# Swapping side chains on a minibinder for the phosphatase TM_1254

The target, phosphorylated carbohydrates phosphatase TM_1254 from Eubacteriales: MTTFLFDMDGTLFDTEKYYNRAWKQAISDSGYELPEEEVLKLRSLGRPFALEQFQRWFGPEVDYLAIREHRKELMKDFLSGQIPLKPAVPETLRFLKAQGYRLAVVTATGPEQAEHNLCTAGIRQYFDAVICATMVERGKPAPDVYAYACHTLGVTPEECYAVEDSPNGVRSAHDAGCRVIMIPDLTQPDKATGKLLYRKLDTFGALINMPVE

The starting binder, 63 residues long: MSEEERRLQRILERLREIDIELFEMADEERKRDPGSERARRLIEMLWIVFMMIRMVKRMLEAL

Computed backbone of the complex, before any changes:
């Protein structure tokens, strides 16, 4: 194992709760209603699957792009210029890098925003690459973004641990051939998601106990 | 803020400074000589500091 591929929101950043709140508000402000468990399906859900999900919920006339733009504005408000880290993230990243692992980010966030957020949180320097869903045709749960990350880094997926917090991210990394480590954020894995995992950890800091193979 | 809390916060900040310094030393040595005994020792020290940071954070949470 030579490489760690990290999801960003909900894994490095304590921000998935704000995305969930922002989606609920943006959907409600647009005149729609969803149960909480349906809104959770949007976690890490990328192109074109997010649009398809909105169309299944609300019909083909739904203005997904407008709702997404409203969600982005709400995120700016909720974060108030802060990017909160999950516990133990900086020291864990330092430990892994000192061991000789390559570290990369694999995120649904666009490249300008991802770079800004990583710099603001003070952890950008630990990553050899930042891979964004805009660099591939299909976002999570499709394997494209993780396959592209491995290609960009010159590694095989089998050499990679992928660290994720959500079912869509777990599926994406698993189907790319990575060893998936889930660190649950908003919800624990269901049975189907659990079958895809190499390991489940309770905390980000527990990554220091990963065996060197 | 209690005196215990202030002391633990100060210890935590000093541990973070030590962690960053040991990381820089370990990263430089790994690049110079990846299999060196010195690199291994620096990584062991990083692990120890990591555990100390974790313990201090737990003590702060208990306050």

The site is mostly helical. It centres on the target's stretch from E91 to Q99, where charged E91, R94 and K97 lie beside nonpolar F95 and A98. The target's Y126, G205, I208 and N209 and its loop residues A88 and G100 complete the surface, which the binder meets with two helices.

Each variant makes one swap in the incumbent, the best design so far. All structures and outcomes here are computed predictions, and none comes from an experiment.

## R to L at position 54

The binder's R54, on helix 2, has no steady contact with the target. What does swapping it for L do to predicted binding?

Prediction: Binding becomes weaker, and the starting design remains the incumbent. The variant cannot be placed reliably on the target, so contacts do not explain the loss.

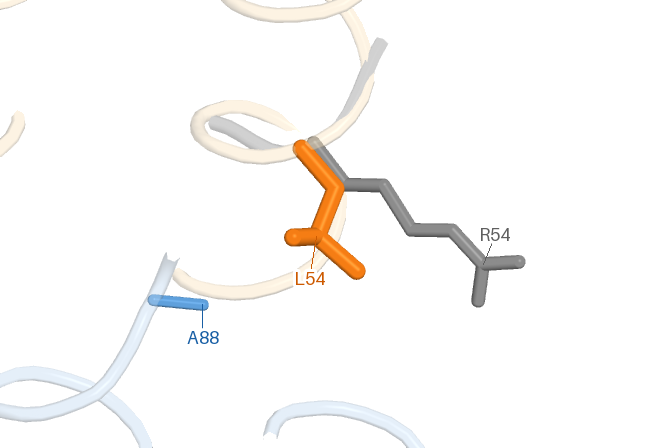
R to L at position 54 near the target's A88, with the old side chain gray, the new one orange and target residues blue. The close-ups each come from a single predicted structure, whose polar contacts are dashed; the description keeps to bonds found in a majority of the models.

## I to Y at position 20

On helix 1, the binder's I20 rests against the target's R94. Does Y here weaken or strengthen the modelled grip?

Prediction: It weakens it greatly. No dependable pose emerges, perhaps because the aromatic ring needs more room than this spot offers.

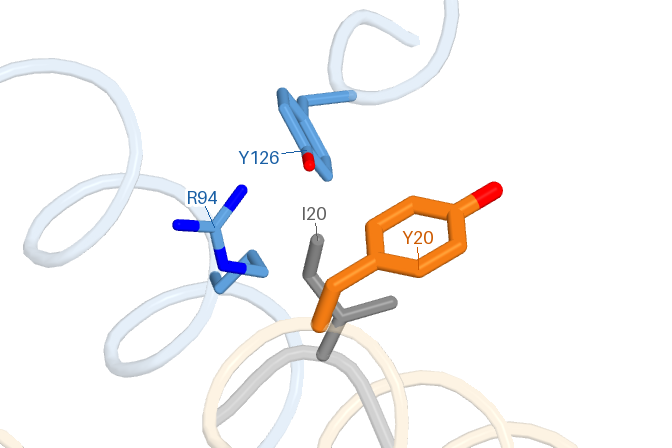
I to Y at position 20, with the target's R94 and Y126.

## W to L at position 47

The binder's W47, on helix 2, lies against the target's F95. Would L be a step backward?

Prediction: Yes, binding worsens, and the binder's placement becomes uncertain. L is still nonpolar, but probably covers the target's ring less well than the broad face of W.

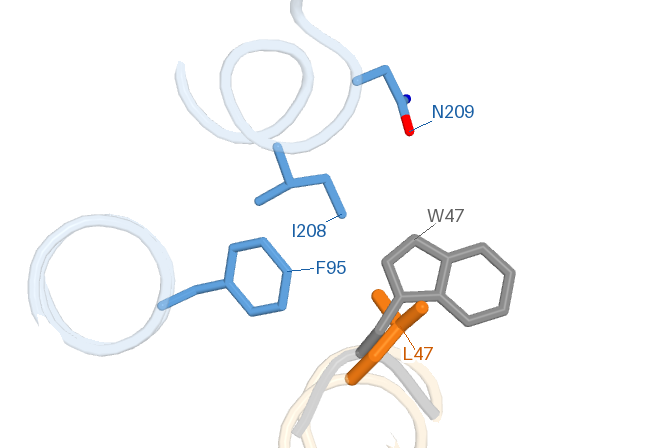
W to L at position 47, with the target's F95, I208 and N209.

## K to M at position 57

The binder's K57, late in helix 2, forms a salt bridge with the target's E91. If M here were the only difference, would predicted binding remain the same?

Prediction: No, it would increase, and this variant becomes the incumbent. M57 settles against the target's P87. Elsewhere, the binder's R16 now pairs with the target's E91, while its F23 and F50 reach the target's A98 and A88, respectively. The likely benefit is added nonpolar contact, with E91 still given a positive partner.

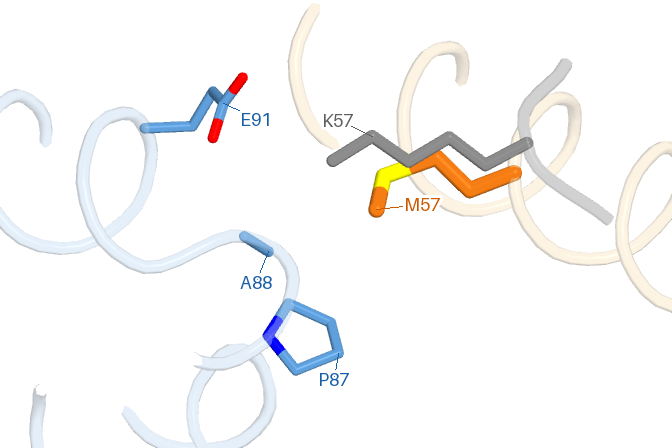
K to M at position 57, with the target's P87, A88 and E91.

## I to T at position 43

In the incumbent, I43 on helix 2 touches the target's F95 and Q99. What consequence does T have for predicted binding?

Prediction: Binding becomes much weaker. T43 keeps only the Q99 contact, and the binder's F23 loses the target's A98. A smaller side chain bearing a hydroxyl seems a poor partner for the F95 ring.

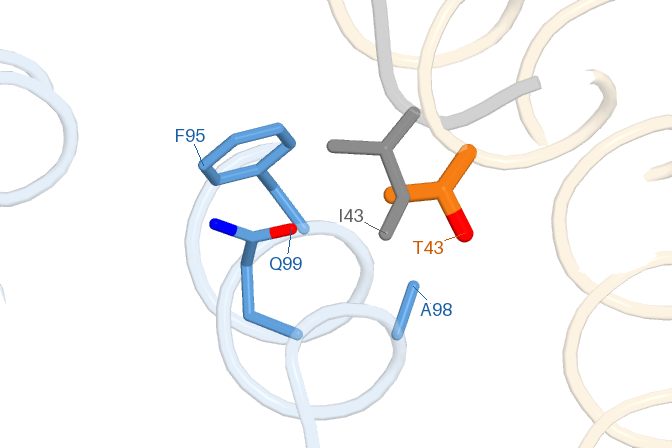
I to T at position 43, with the target's F95, A98 and Q99.

## I to Y at position 53

The binder's I53, on helix 2, leans on the target's E91. Does Y loosen or tighten the modelled hold?

Prediction: It loosens it sharply, leaving no trustworthy bound arrangement. The larger ring may crowd the target's E91, which the binder's R16 and F50 also contact.

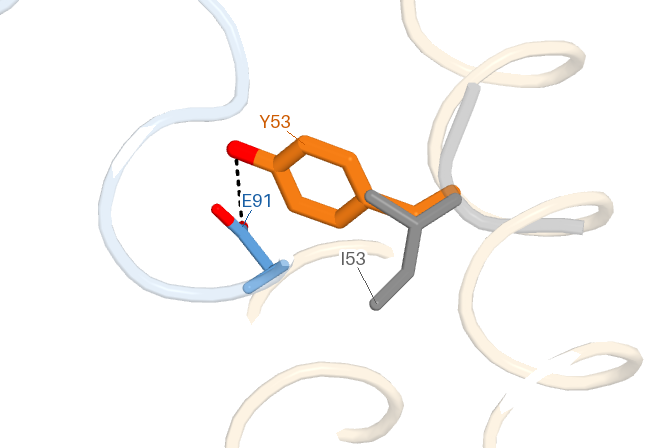
I to Y at position 53, with the target's E91.

## F to Q at position 23

From helix 1, the binder's F23 nestles among the target's R94, K97, A98 and Y126. Would Q set the binder back?

Prediction: Yes, binding worsens severely, and the variant finds no convincing pose. The ring probably fills a patch lined by the carbon-rich parts of those residues, which a flexible polar amide would cover poorly.

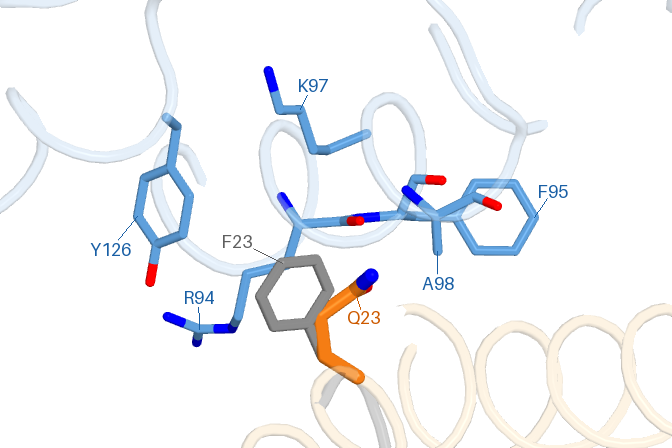
F to Q at position 23, with the variant laid onto the earlier design's pose beside the target's R94, F95, K97, A98 and Y126.

## R to A at position 16

The binder's R16, on helix 1, makes a salt bridge with the target's E91. With A as the only change, would predicted binding hold steady?

Prediction: No, it would fall steeply. A16 only grazes the target's R94, and the binder's F23 and F50 lose their respective contacts with the target's A98 and A88. The charge pair appears to help seat the wider interface.

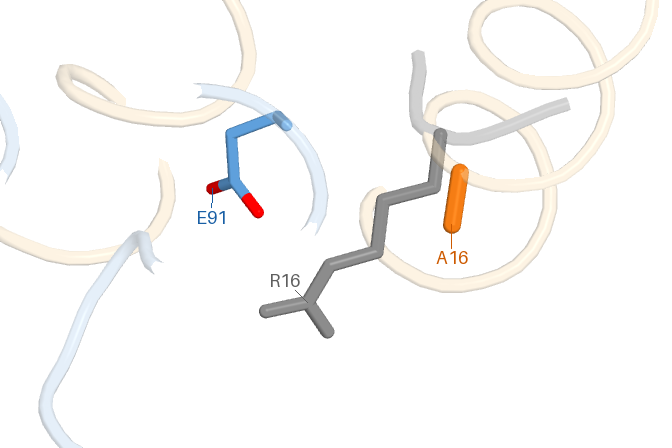
R to A at position 16, with the target's E91.

## A to W at position 39

The binder's A39, on helix 2, makes no lasting contact with the target. How does W affect predicted binding?

Prediction: Binding becomes stronger, and W39 joins M57 in the incumbent. It hydrogen bonds to the backbone of the target's A98 and lies against Q99, although the binder's F50 loses the target's A88. The large ring presumably spans a gap that A cannot, bringing its NH within reach of the backbone.

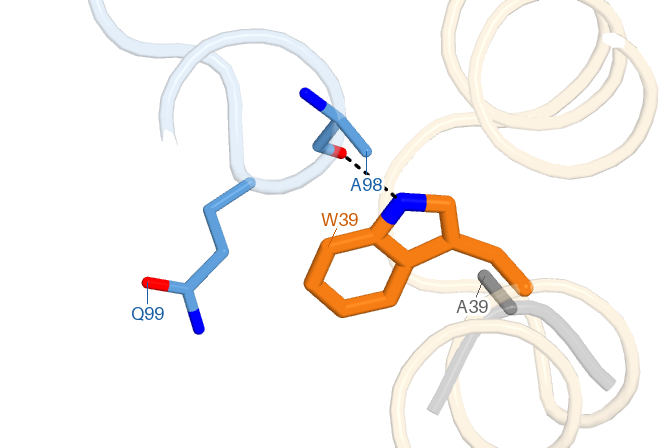
A to W at position 39, with the target's A98 and Q99.

## W to L at position 39

The binder's W39 now engages the target's A98 and Q99. Does L weaken or strengthen the modelled grip?

Prediction: It weakens it greatly. L39 merely brushes A98. The binder's F23 also loses that target residue, and its R30 loses a hydrogen bond to the backbone of the target's K97. Being nonpolar seems insufficient here, since L has neither the reach of W nor a side-chain hydrogen bond donor.

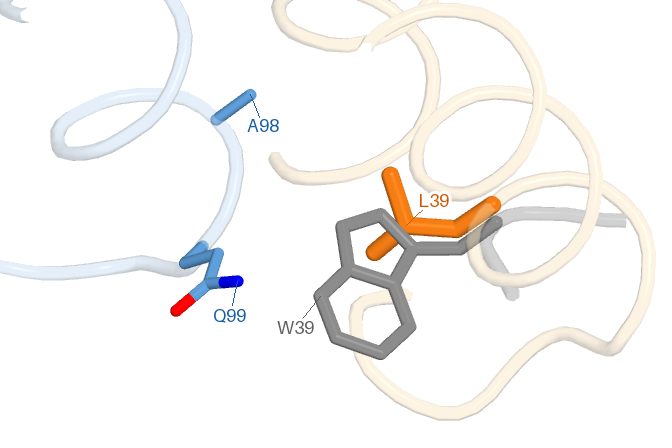
W to L at position 39, with the target's A98 and Q99.

## F to H at position 50

The binder's F50, on helix 2, sits against the target's E91, T92, G205 and I208. Would H be a step backward?

Prediction: Yes, binding worsens by a wide margin. H50 hydrogen bonds to the backbone of the target's E91 and touches E91, F95 and I208, but loses T92 and G205. The binder's W47 gains a hydrogen bond to the target's N209, while its R30 loses the one to the target's K97. The new bonds apparently cannot make up for putting a smaller, more polar ring in this space.

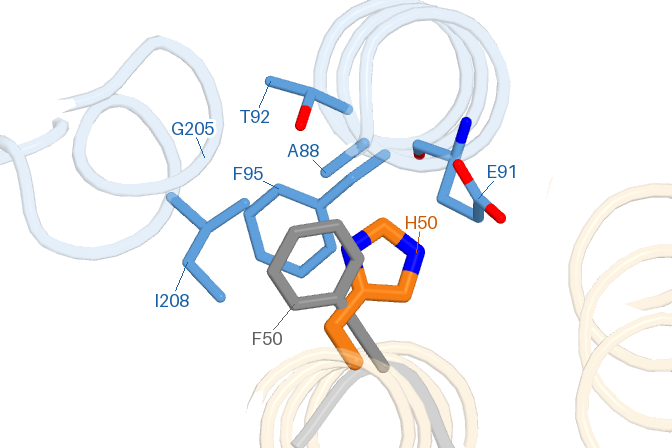
F to H at position 50, with the target's A88, E91, T92, F95, G205 and I208.

## I to R at position 20

The binder's I20 still rests on the target's R94. If R here were the sole difference, would predicted binding stay the same?

Prediction: No, it would drop sharply. There is no reliable pose to inspect, but a long, positive side chain beside the target's positive R94 could bring both crowding and repulsion.

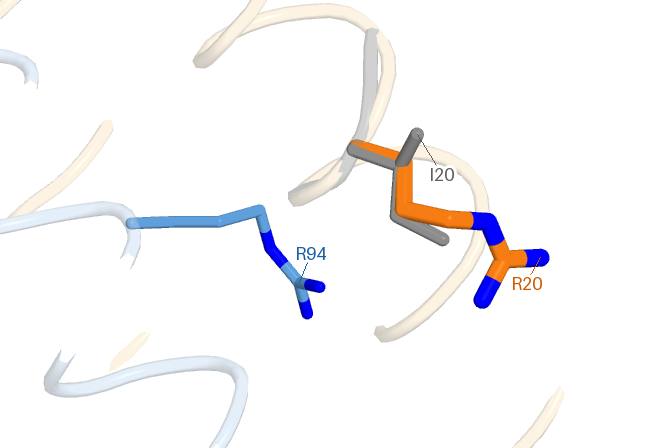
I to R at position 20, with the target's R94.

## I to L at position 20

The binder's I20 meets the target's R94 with a branched hydrocarbon side chain. What does its isomer L do to predicted binding?

Prediction: Binding becomes weaker. L20 still touches R94, and the binder's F50 regains the target's A88, so the contacts do not account for the decline. The branching of I may simply fit better.

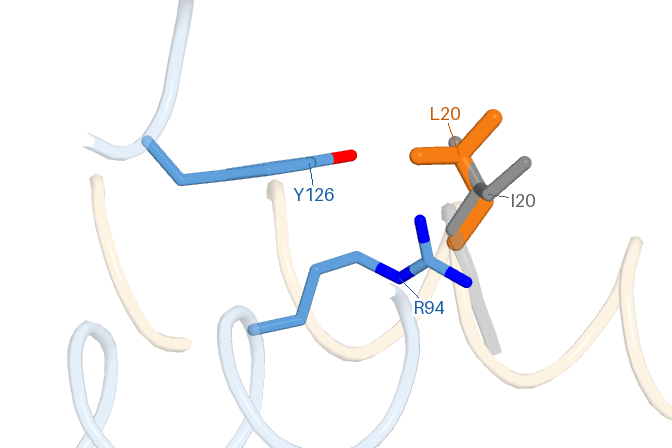
I to L at position 20, with the target's R94 and Y126.

## R to L at position 54, alongside W39 and M57

In the present incumbent, the binder's R54 touches the target's G205. Does L loosen or tighten the modelled hold?

Prediction: It tightens it greatly, and L54 enters the incumbent. It only skims the target's A88, so direct contact explains little. Removing a long, charged side chain from the rim may let the helix settle more comfortably. The same swap hurts the starting design, which suggests that its value depends on W39, M57 or both.

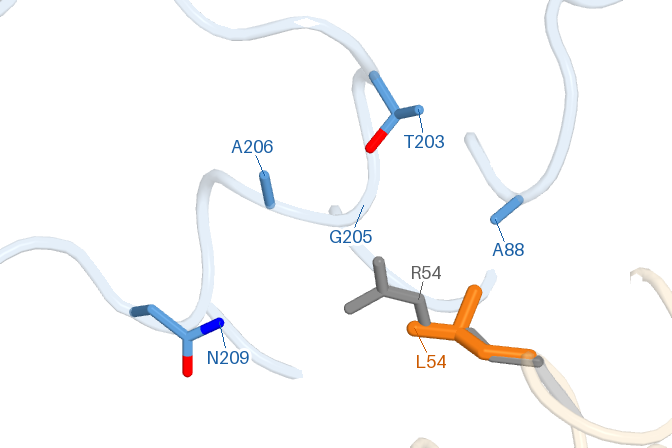
R to L at position 54, with the target's A88, T203, G205, A206 and N209.

## M to E at position 57

The binder's M57 now lies against the target's A88. Would E set the binder back?

Prediction: Yes, binding worsens severely. E57 puts a negative charge close to the target's E91, and the binder's I53 loses its contact with that residue. Repulsion between the two acids is a likely cause, along with the loss of nonpolar contact.

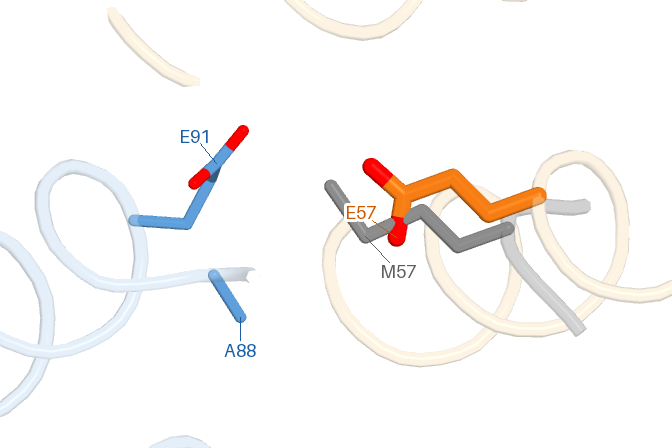
M to E at position 57, with the target's A88 and E91.

## I to Q at position 20

The binder's I20 keeps its place against the target's R94. With Q as the only change, would predicted binding remain the same?

Prediction: No, it would decrease. Q20 also touches R94, so no lost contact explains the result. Taken with Y, R and L, this suggests that the position prefers the particular compact, nonpolar shape of I.

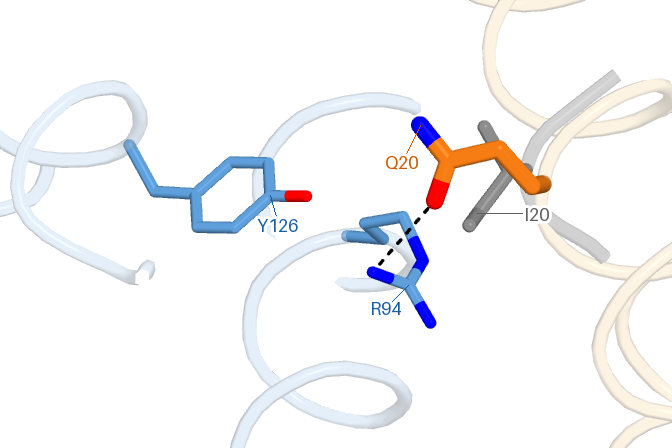
I to Q at position 20, with the target's R94 and Y126.

## M to D at position 57

The binder's M57 contacts the target's loop at A88. What consequence does D have for predicted binding?

Prediction: Binding becomes weaker. D57 finds no steady partner, though the binder's W47 gains contact with the target's I208. Losing the loop contact probably matters, and D may cost less than E because its shorter side chain holds the charge farther from the target's E91.

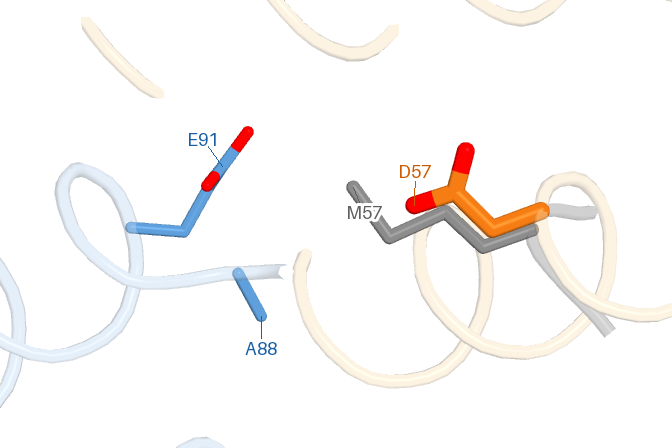
M to D at position 57, with the target's A88 and E91.

## R to Y at position 16

The binder's R16 remains paired with the target's E91. Does Y weaken or strengthen the modelled grip?

Prediction: It weakens it greatly. Y16 makes only glancing contact with E91, and the binder's I53 loses that target residue. Since small A and bulky Y both fare badly, the positive charge is probably what counts.

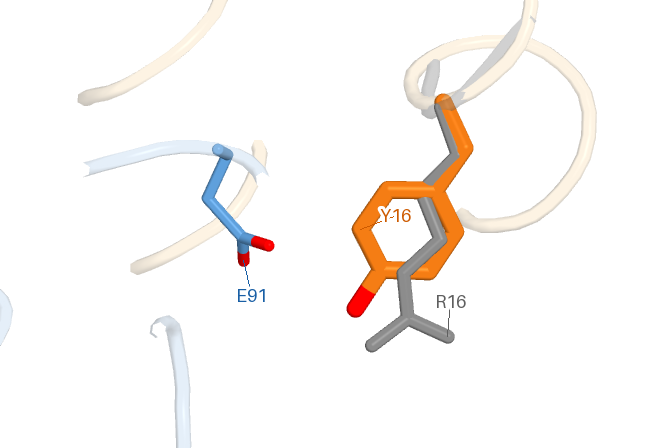
R to Y at position 16, with the target's E91.

## What this target wants from a binder

The best design of the series carries A to W at position 39, R to L at position 54 and K to M at position 57. It is predicted to bind far better than the start, with a confidently modelled interface.

Its sequence: MSEEERRLQRILERLREIDIELFEMADEERKRDPGSERWRRLIEMLWIVFMMILMVMRMLEAL

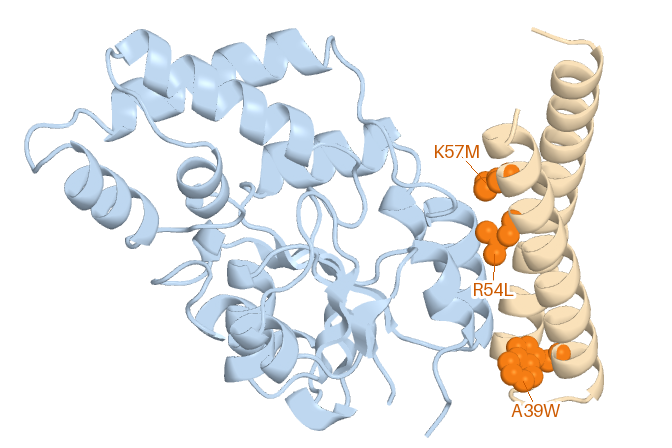
The whole final complex, with the target pale blue, the binder pale orange and the side chains that differ from the start as orange spheres.

The predictions favor a nonpolar core with large rings. The binder's F23 sits among the target's R94, K97, A98 and Y126, and its F50 spans the target's E91, T92, G205 and I208. The binder's I43, L46 and W47 cover the target's F95, while compact I20 and I53 rest on the target's R94 and E91, respectively.

Around that core, they favor matched polar partners, notably the binder's R16 for the target's E91 and its W39 for the backbone of the target's A98. The binder's D19 also pairs with the target's R94, and its R30 bonds to the backbone of the target's K97, though neither position is varied. Near the target's A88 loop, the preference is for uncharged, nonpolar M57 and, with W39 and M57 in place, L54.

The predictions disfavor smaller or more polar side chains at binder positions 23, 39, 43, 47 and 50, bulky Y at 20 or 53, and loss of the positive charge at 16. They also count against like charges beside the target's E91 or R94.